Reshaping a minibinder for a halobacterial lyase/dioxygenase

The surface covered by this minibinder, on a lyase/dioxygenase from Halobacteria, consisted of strands rich in aromatic side chains, bordered by loops and short helices. All structures and binding outcomes described here came from computation, and none from experiment.

Target sequence: MISPNAFFHVALKVPDVGEAVAFYREHLNGDLIEHEQPNEEATGATAVEHAALMVGDKHLYVFDRAPYEAAGLVDELPYGVLHFGYTVDDVDAAVADLADDVSFVMEPTVFGDLKVAFFEDPAGTRIELLEYVD

Starting binder sequence: ETLREKFLRRAEEIHEKSGNSPLVKVMLIEMLQQVSQADESKVEKGLKALEAIAQALFGGFDFEDDDQ

The 68-residue binder laid its second helix across the target's strands. Its first helix leaned on target Phe111, and its third reached target Thr46 and Leu73. Each variant was built from, and compared with, the best design so far, called the parent sequence.

Predicted binding by the L23M variant resembled that of the parent sequence. In the second helix, Leu23 rested against target Glu34 and His50, and methionine kept the same partners. One nonpolar side chain apparently stood in for another, and the mutation was not kept.

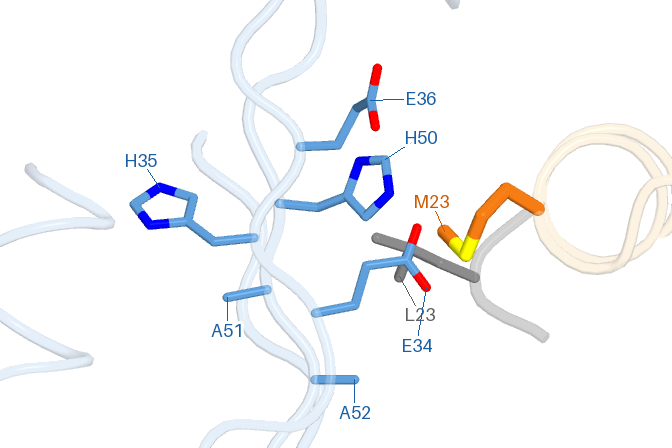
L23M is shown near target Glu34, His50 and Ala52, with the old side chain gray, the new one orange and target residues blue. Throughout, dashed lines are the polar contacts of just the one model drawn; the text follows the consensus of the predictions, so the two can differ.

The next variant, H15Y/I53Q, was judged neutral for modelled binding and set aside. In the first helix, Tyr15 retained histidine's contact with target Phe111 and added Gly112. In the third, Gln53 largely withdrew from target Thr46, where isoleucine had packed. Small gains and losses may have cancelled.

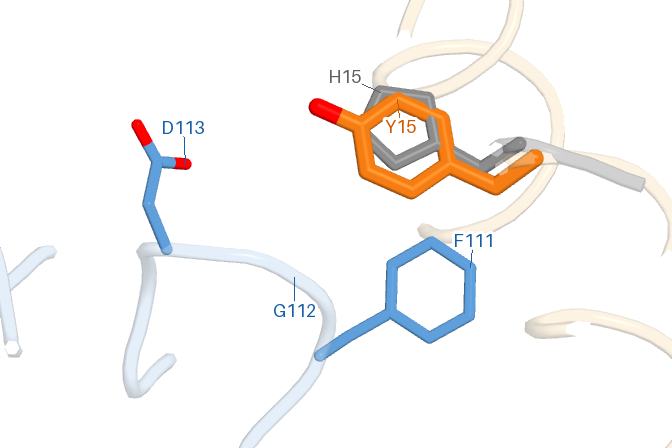
H15Y is shown beside target Phe111, Gly112 and Asp113.

In the Q37N variant, the computed interaction with the target was preserved. Gln37, in the second helix, had hydrogen-bonded to the backbone of target Phe104 and leaned on Val105. The shorter asparagine bonded to both backbones, trading packing for a polar contact. The parent sequence stayed unchanged.

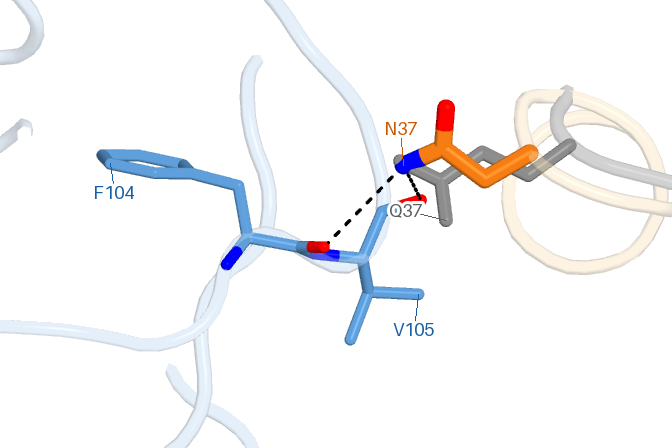
Q37N appears with target Phe104 and Val105.

The prediction for L32M/A49L was weaker binding. Leu32 in the second helix had rested on target Met106, while Ala49 in the third grazed target Ala71. The variant could not be placed reliably on the target, so no new contacts could explain the loss, and both mutations were dropped.

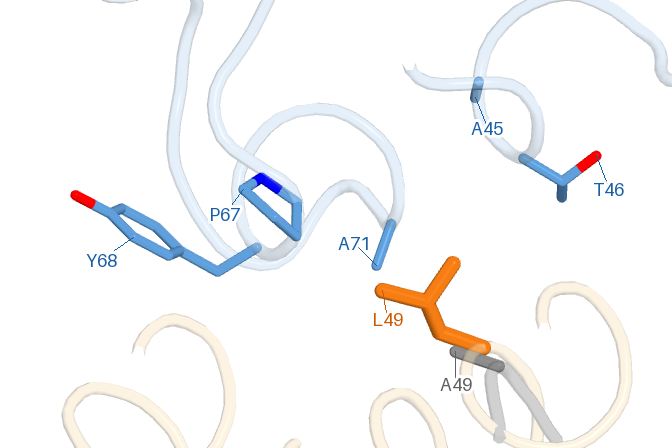
A49L is shown near target Thr46, Pro67, Tyr68 and Ala71.

Modelled binding by the L8N/E12S variant trailed that of the parent sequence. In the first helix, Leu8 had covered target Thr109 and Phe111, and Glu12 had lain against the same ring. Asparagine and serine scarcely reached these partners, suggesting that short polar side chains left the aromatic surface poorly covered.

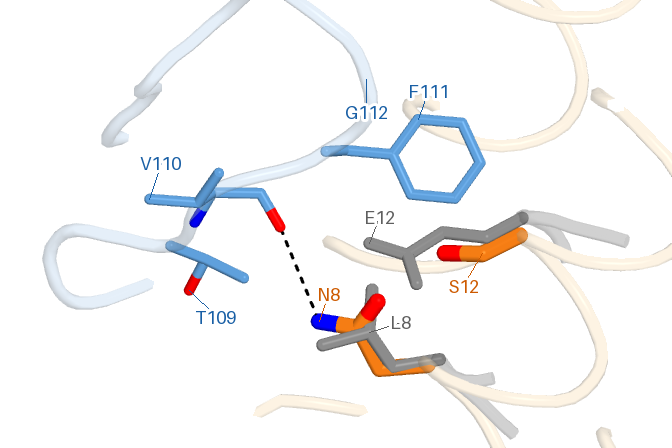
L8N/E12S is shown alongside target Thr109 through Gly112.

The single mutation Q34E was predicted to stabilize binding and entered the parent sequence. Gln34, in the binder's second helix, had touched only target Tyr68. Glutamate also lay against target Leu73 and Val74 and formed a salt bridge with Arg126, while binder Met27 reached target Ala45. The broader packing and a polar link to the arginine plausibly helped together.

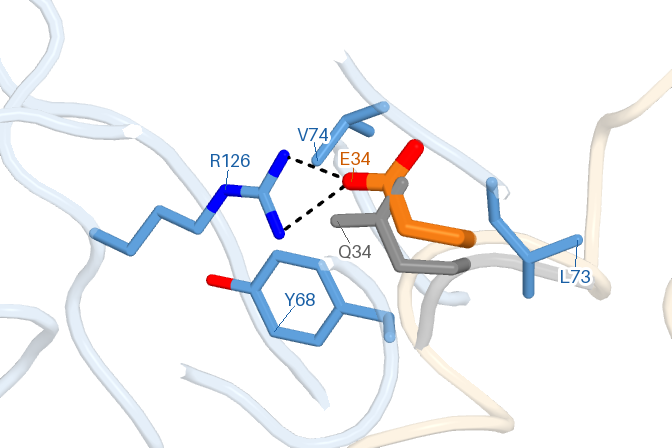
Q34E appears among target Tyr68, Leu73, Val74 and Arg126.

With Q33M, the predicted interaction held about level, and the mutation was not adopted. Gln33 in the second helix had touched target Phe118 and hydrogen-bonded to Arg126. Methionine packed against both, as well as target Tyr68, Val105 and Met106. Losing the hydrogen bond may have offset the wider nonpolar contact.

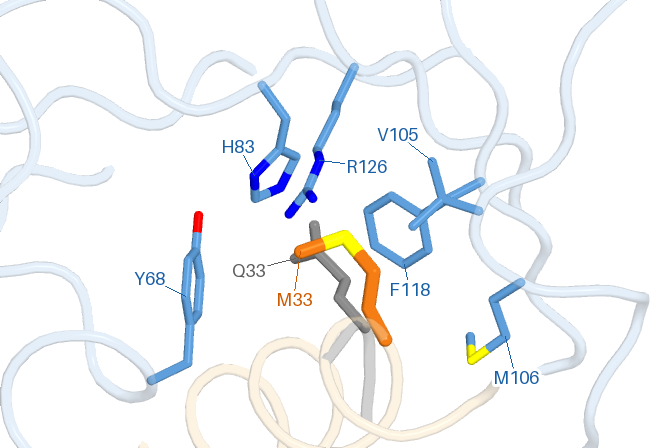
Q33M is shown with target Tyr68, Val105, Met106, Phe118 and Arg126.

E30M/Q33M was expected to strengthen binding and became the parent sequence. Binder Glu30, also in the second helix, had touched target Pro67 and hydrogen-bonded to His83, but sat near the negative Glu128. Met30 nestled among target Phe63, Pro67, Tyr68 and His83, while Met33 repeated its contacts from the previous variant. Because Q33M alone had been neutral, the gain pointed to E30M, alone or in concert with it, probably through relieving repulsion and filling an aromatic pocket.

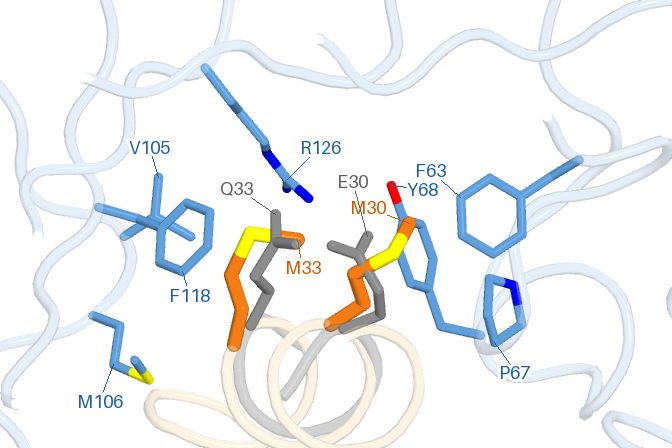
E30M/Q33M appears with target Phe63, Pro67, Tyr68, Phe118 and Arg126.

Computed binding by the L23M/L28F variant surpassed that of the parent sequence, and both second-helix mutations were carried forward. Compared with leucine, Met23 gave up target Ala51 but reached Tyr61 and Phe63. Phe28 kept leucine's partner, target Phe111, now offering it an aromatic ring. Binder Met27 also gained target Val48, His50 and Phe63, although Met31 and Met33 lost some packing. L23M had been neutral earlier, so the benefit could have come from Phe28, from Met23 in its altered surroundings, or from both.

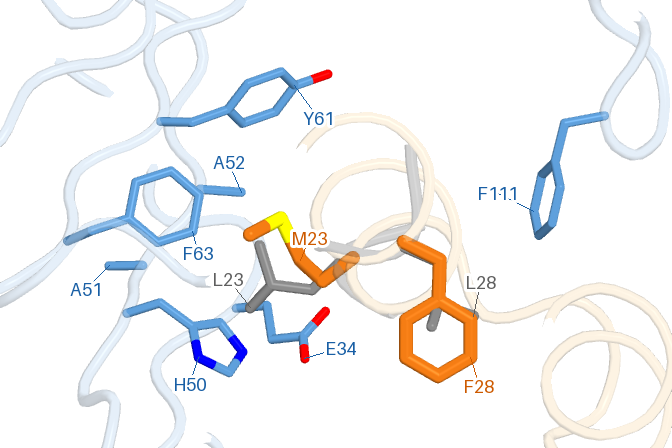
L23M/L28F is shown with target His50, Tyr61, Phe63 and Phe111.

For E34R/A52V, the computed verdict was destabilized binding. Arginine at binder position 34 kept glutamate's packing partners but replaced the salt bridge with a positive charge beside target Arg126. In the third helix, Val52 met target Thr43 and Thr46, where alanine had only brushed Thr46. Repulsion seemed the likelier cause, though neither mutation was tested alone.

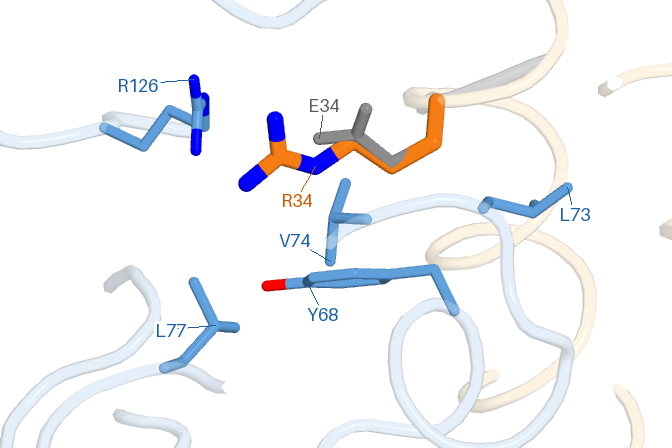
E34R is shown near target Tyr68, Leu73, Val74 and Arg126.

In the M23Q/M33W variant, the modelled interaction was greatly weakened. Gln23 hydrogen-bonded to target Glu34 and Glu36 but lost methionine's contacts with Ala52, Tyr61 and Phe63. Trp33 left target Tyr68 and Val105 for Phe104, Phe119 and Glu120. A polar group at one site and a bulky ring at the other may both have fitted less well than flexible methionine.

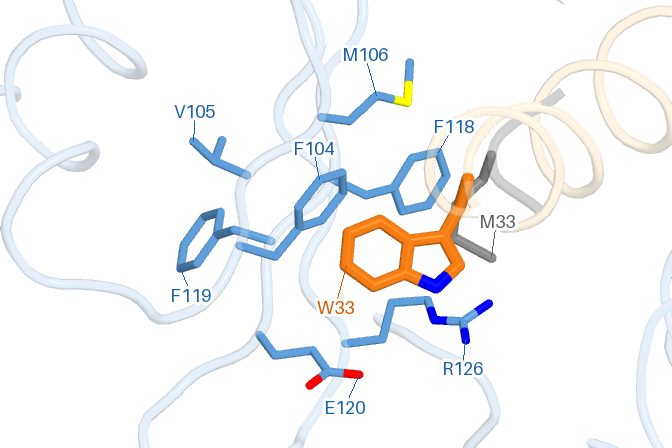
M33W appears beside target Phe104, Phe118, Glu120 and Arg126.

L8M/I29M was predicted to weaken binding. Met8 added target Thr109 to leucine's contact with Phe111, and Met29, in the second helix, touched target Phe111, Val116 and Phe118 just as isoleucine had. The contacts did not explain the decline, and the pair was discarded.

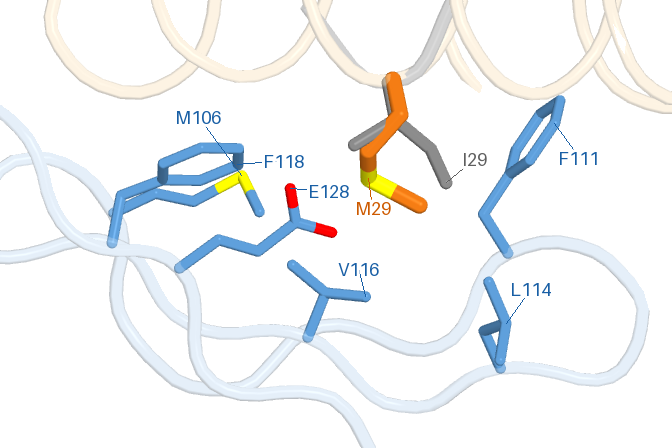
I29M is shown with target Phe111, Val116 and Phe118.

Predicted binding by the E12R/A56S variant was close to that of the parent sequence, which was retained. Like glutamate, Arg12 lay against target Phe111, and it added a hydrogen bond to the backbone of Val110. Ser56 in the third helix kept alanine's contact with target Thr46. At binder position 12, length perhaps mattered more than charge.

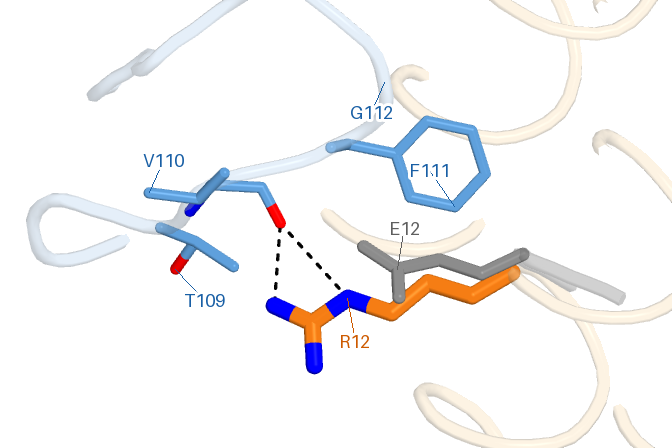
E12R appears next to target Val110 and Phe111.

The pair Q37M/G46L came out as destabilizing for modelled binding. Met37 kept glutamine's contact with target Val105, and Leu46 in the third helix pressed on target Leu73, which glycine had hardly reached. Binder Glu34, however, lost target Leu73 and Val74, suggesting that the added bulk disturbed existing packing.

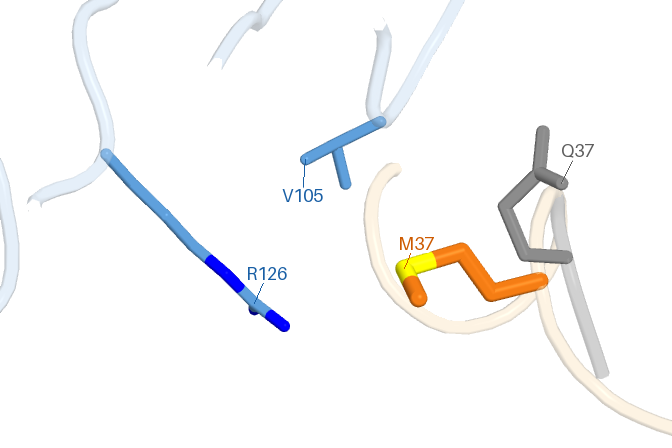
Q37M is shown with target Val105 and Arg126.

In the E40D/K45S variant, the computed interaction was maintained, and neither third-helix mutation was kept. Position 40 had no lasting contact with the target as either acid. Lys45 had skimmed target Ala71 through Leu73, whereas serine hydrogen-bonded to the Ala71 backbone. Binder Lys42 lost its bond to the backbone of target Leu73, possibly offsetting the gains.

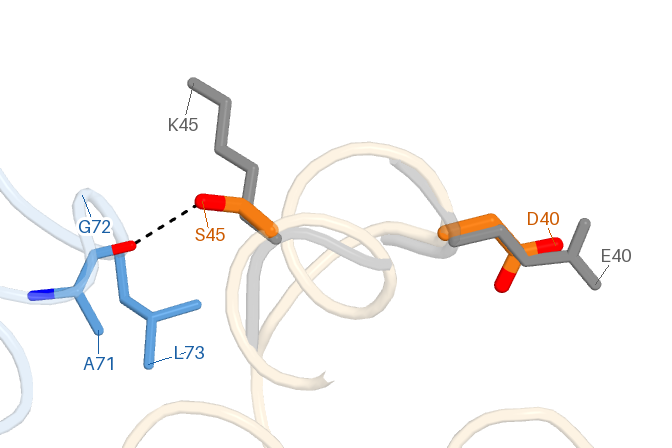
E40D/K45S is shown with target Ala71, Gly72 and Leu73.

L32D/G46H was expected to weaken binding severely. Asp32 remained against target Met106, putting a charge where leucine had offered a nonpolar surface, which probably carried a cost in displaced water. His46 packed against target Leu73 as glycine had not, while binder Glu34 again lost that partner. Either mutation could have contributed.

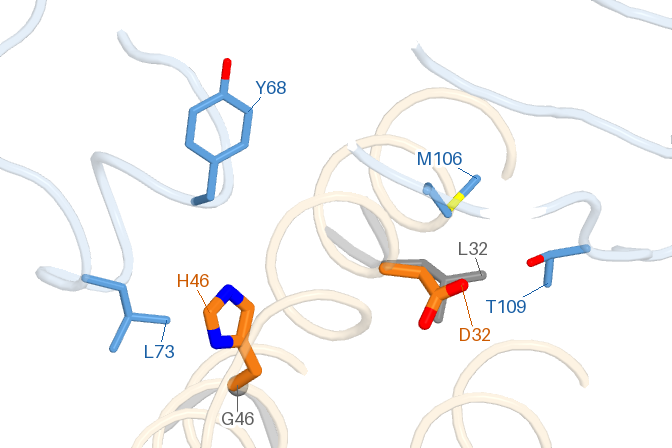
L32D/G46H appears with target Tyr68, Leu73, Met106 and Thr109.

Modelled binding by the E34Q variant roughly matched that of the parent sequence, so glutamate stayed. Unlike in the starting design, binder Gln34 now packed against target Leu73 and Val74 as well as Tyr68. A hydrogen bond to target Arg126 replaced the salt bridge, and binder Gln37 also bonded to that arginine. In this setting the negative charge appeared dispensable.

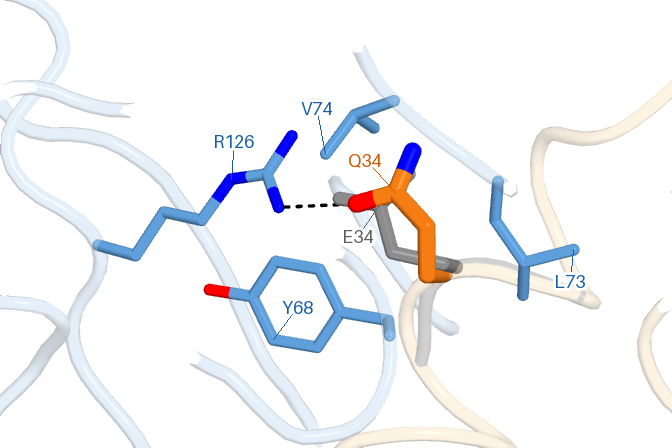
E34Q is shown among target Tyr68, Leu73, Val74 and Arg126.

The best design overall carried L23M/L28F/E30M/Q33M/Q34E. Its predicted binding was far better than that of the starting design, and its interface was modelled with confidence.

Final binder sequence: ETLREKFLRRAEEIHEKSGNSPMVKVMFIMMLMEVSQADESKVEKGLKALEAIAQALFGGFDFEDDDQ

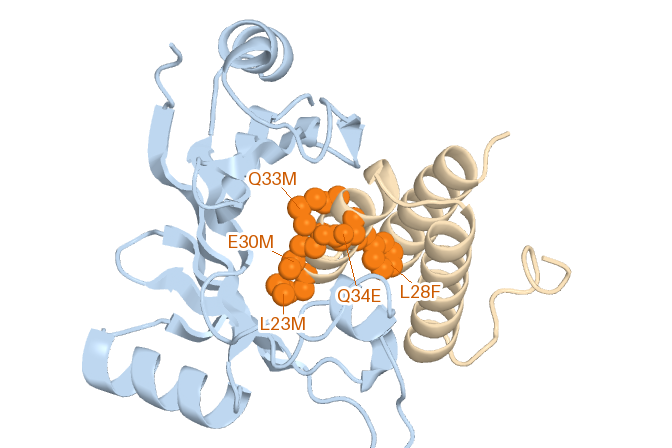
The whole final complex is shown with the target pale blue, the binder pale orange and the side chains of L23M/L28F/E30M/Q33M/Q34E as orange spheres.

The predictions favored a largely nonpolar second helix as the core of the interface. Methionine at binder position 30 suited the pocket of target Phe63, Pro67, Tyr68 and His83. Methionines at 23 and 33 extended the packing on either side, though each was neutral alone and was adopted only in a pair. Around target Phe111, the favored arrangement combined binder Leu8, Phe28 and Ile29 with a long side chain at 12, while Leu32 covered target Met106. Binder position 34 did best with a side chain that could both pack against target Tyr68, Leu73 and Val74 and bond to Arg126: glutamate, or glutamine once the other mutations were present.

The changes to avoid were inferred from paired mutations, so individual blame remained uncertain. The predictions disfavored variants with short polar residues at binder positions 8 and 12, methionines at 8 and 29, glutamine at 23 with tryptophan at 33, methionine at 32 with leucine at 49, a negative charge at 32, a positive charge at 34, or bulk in place of Gly46.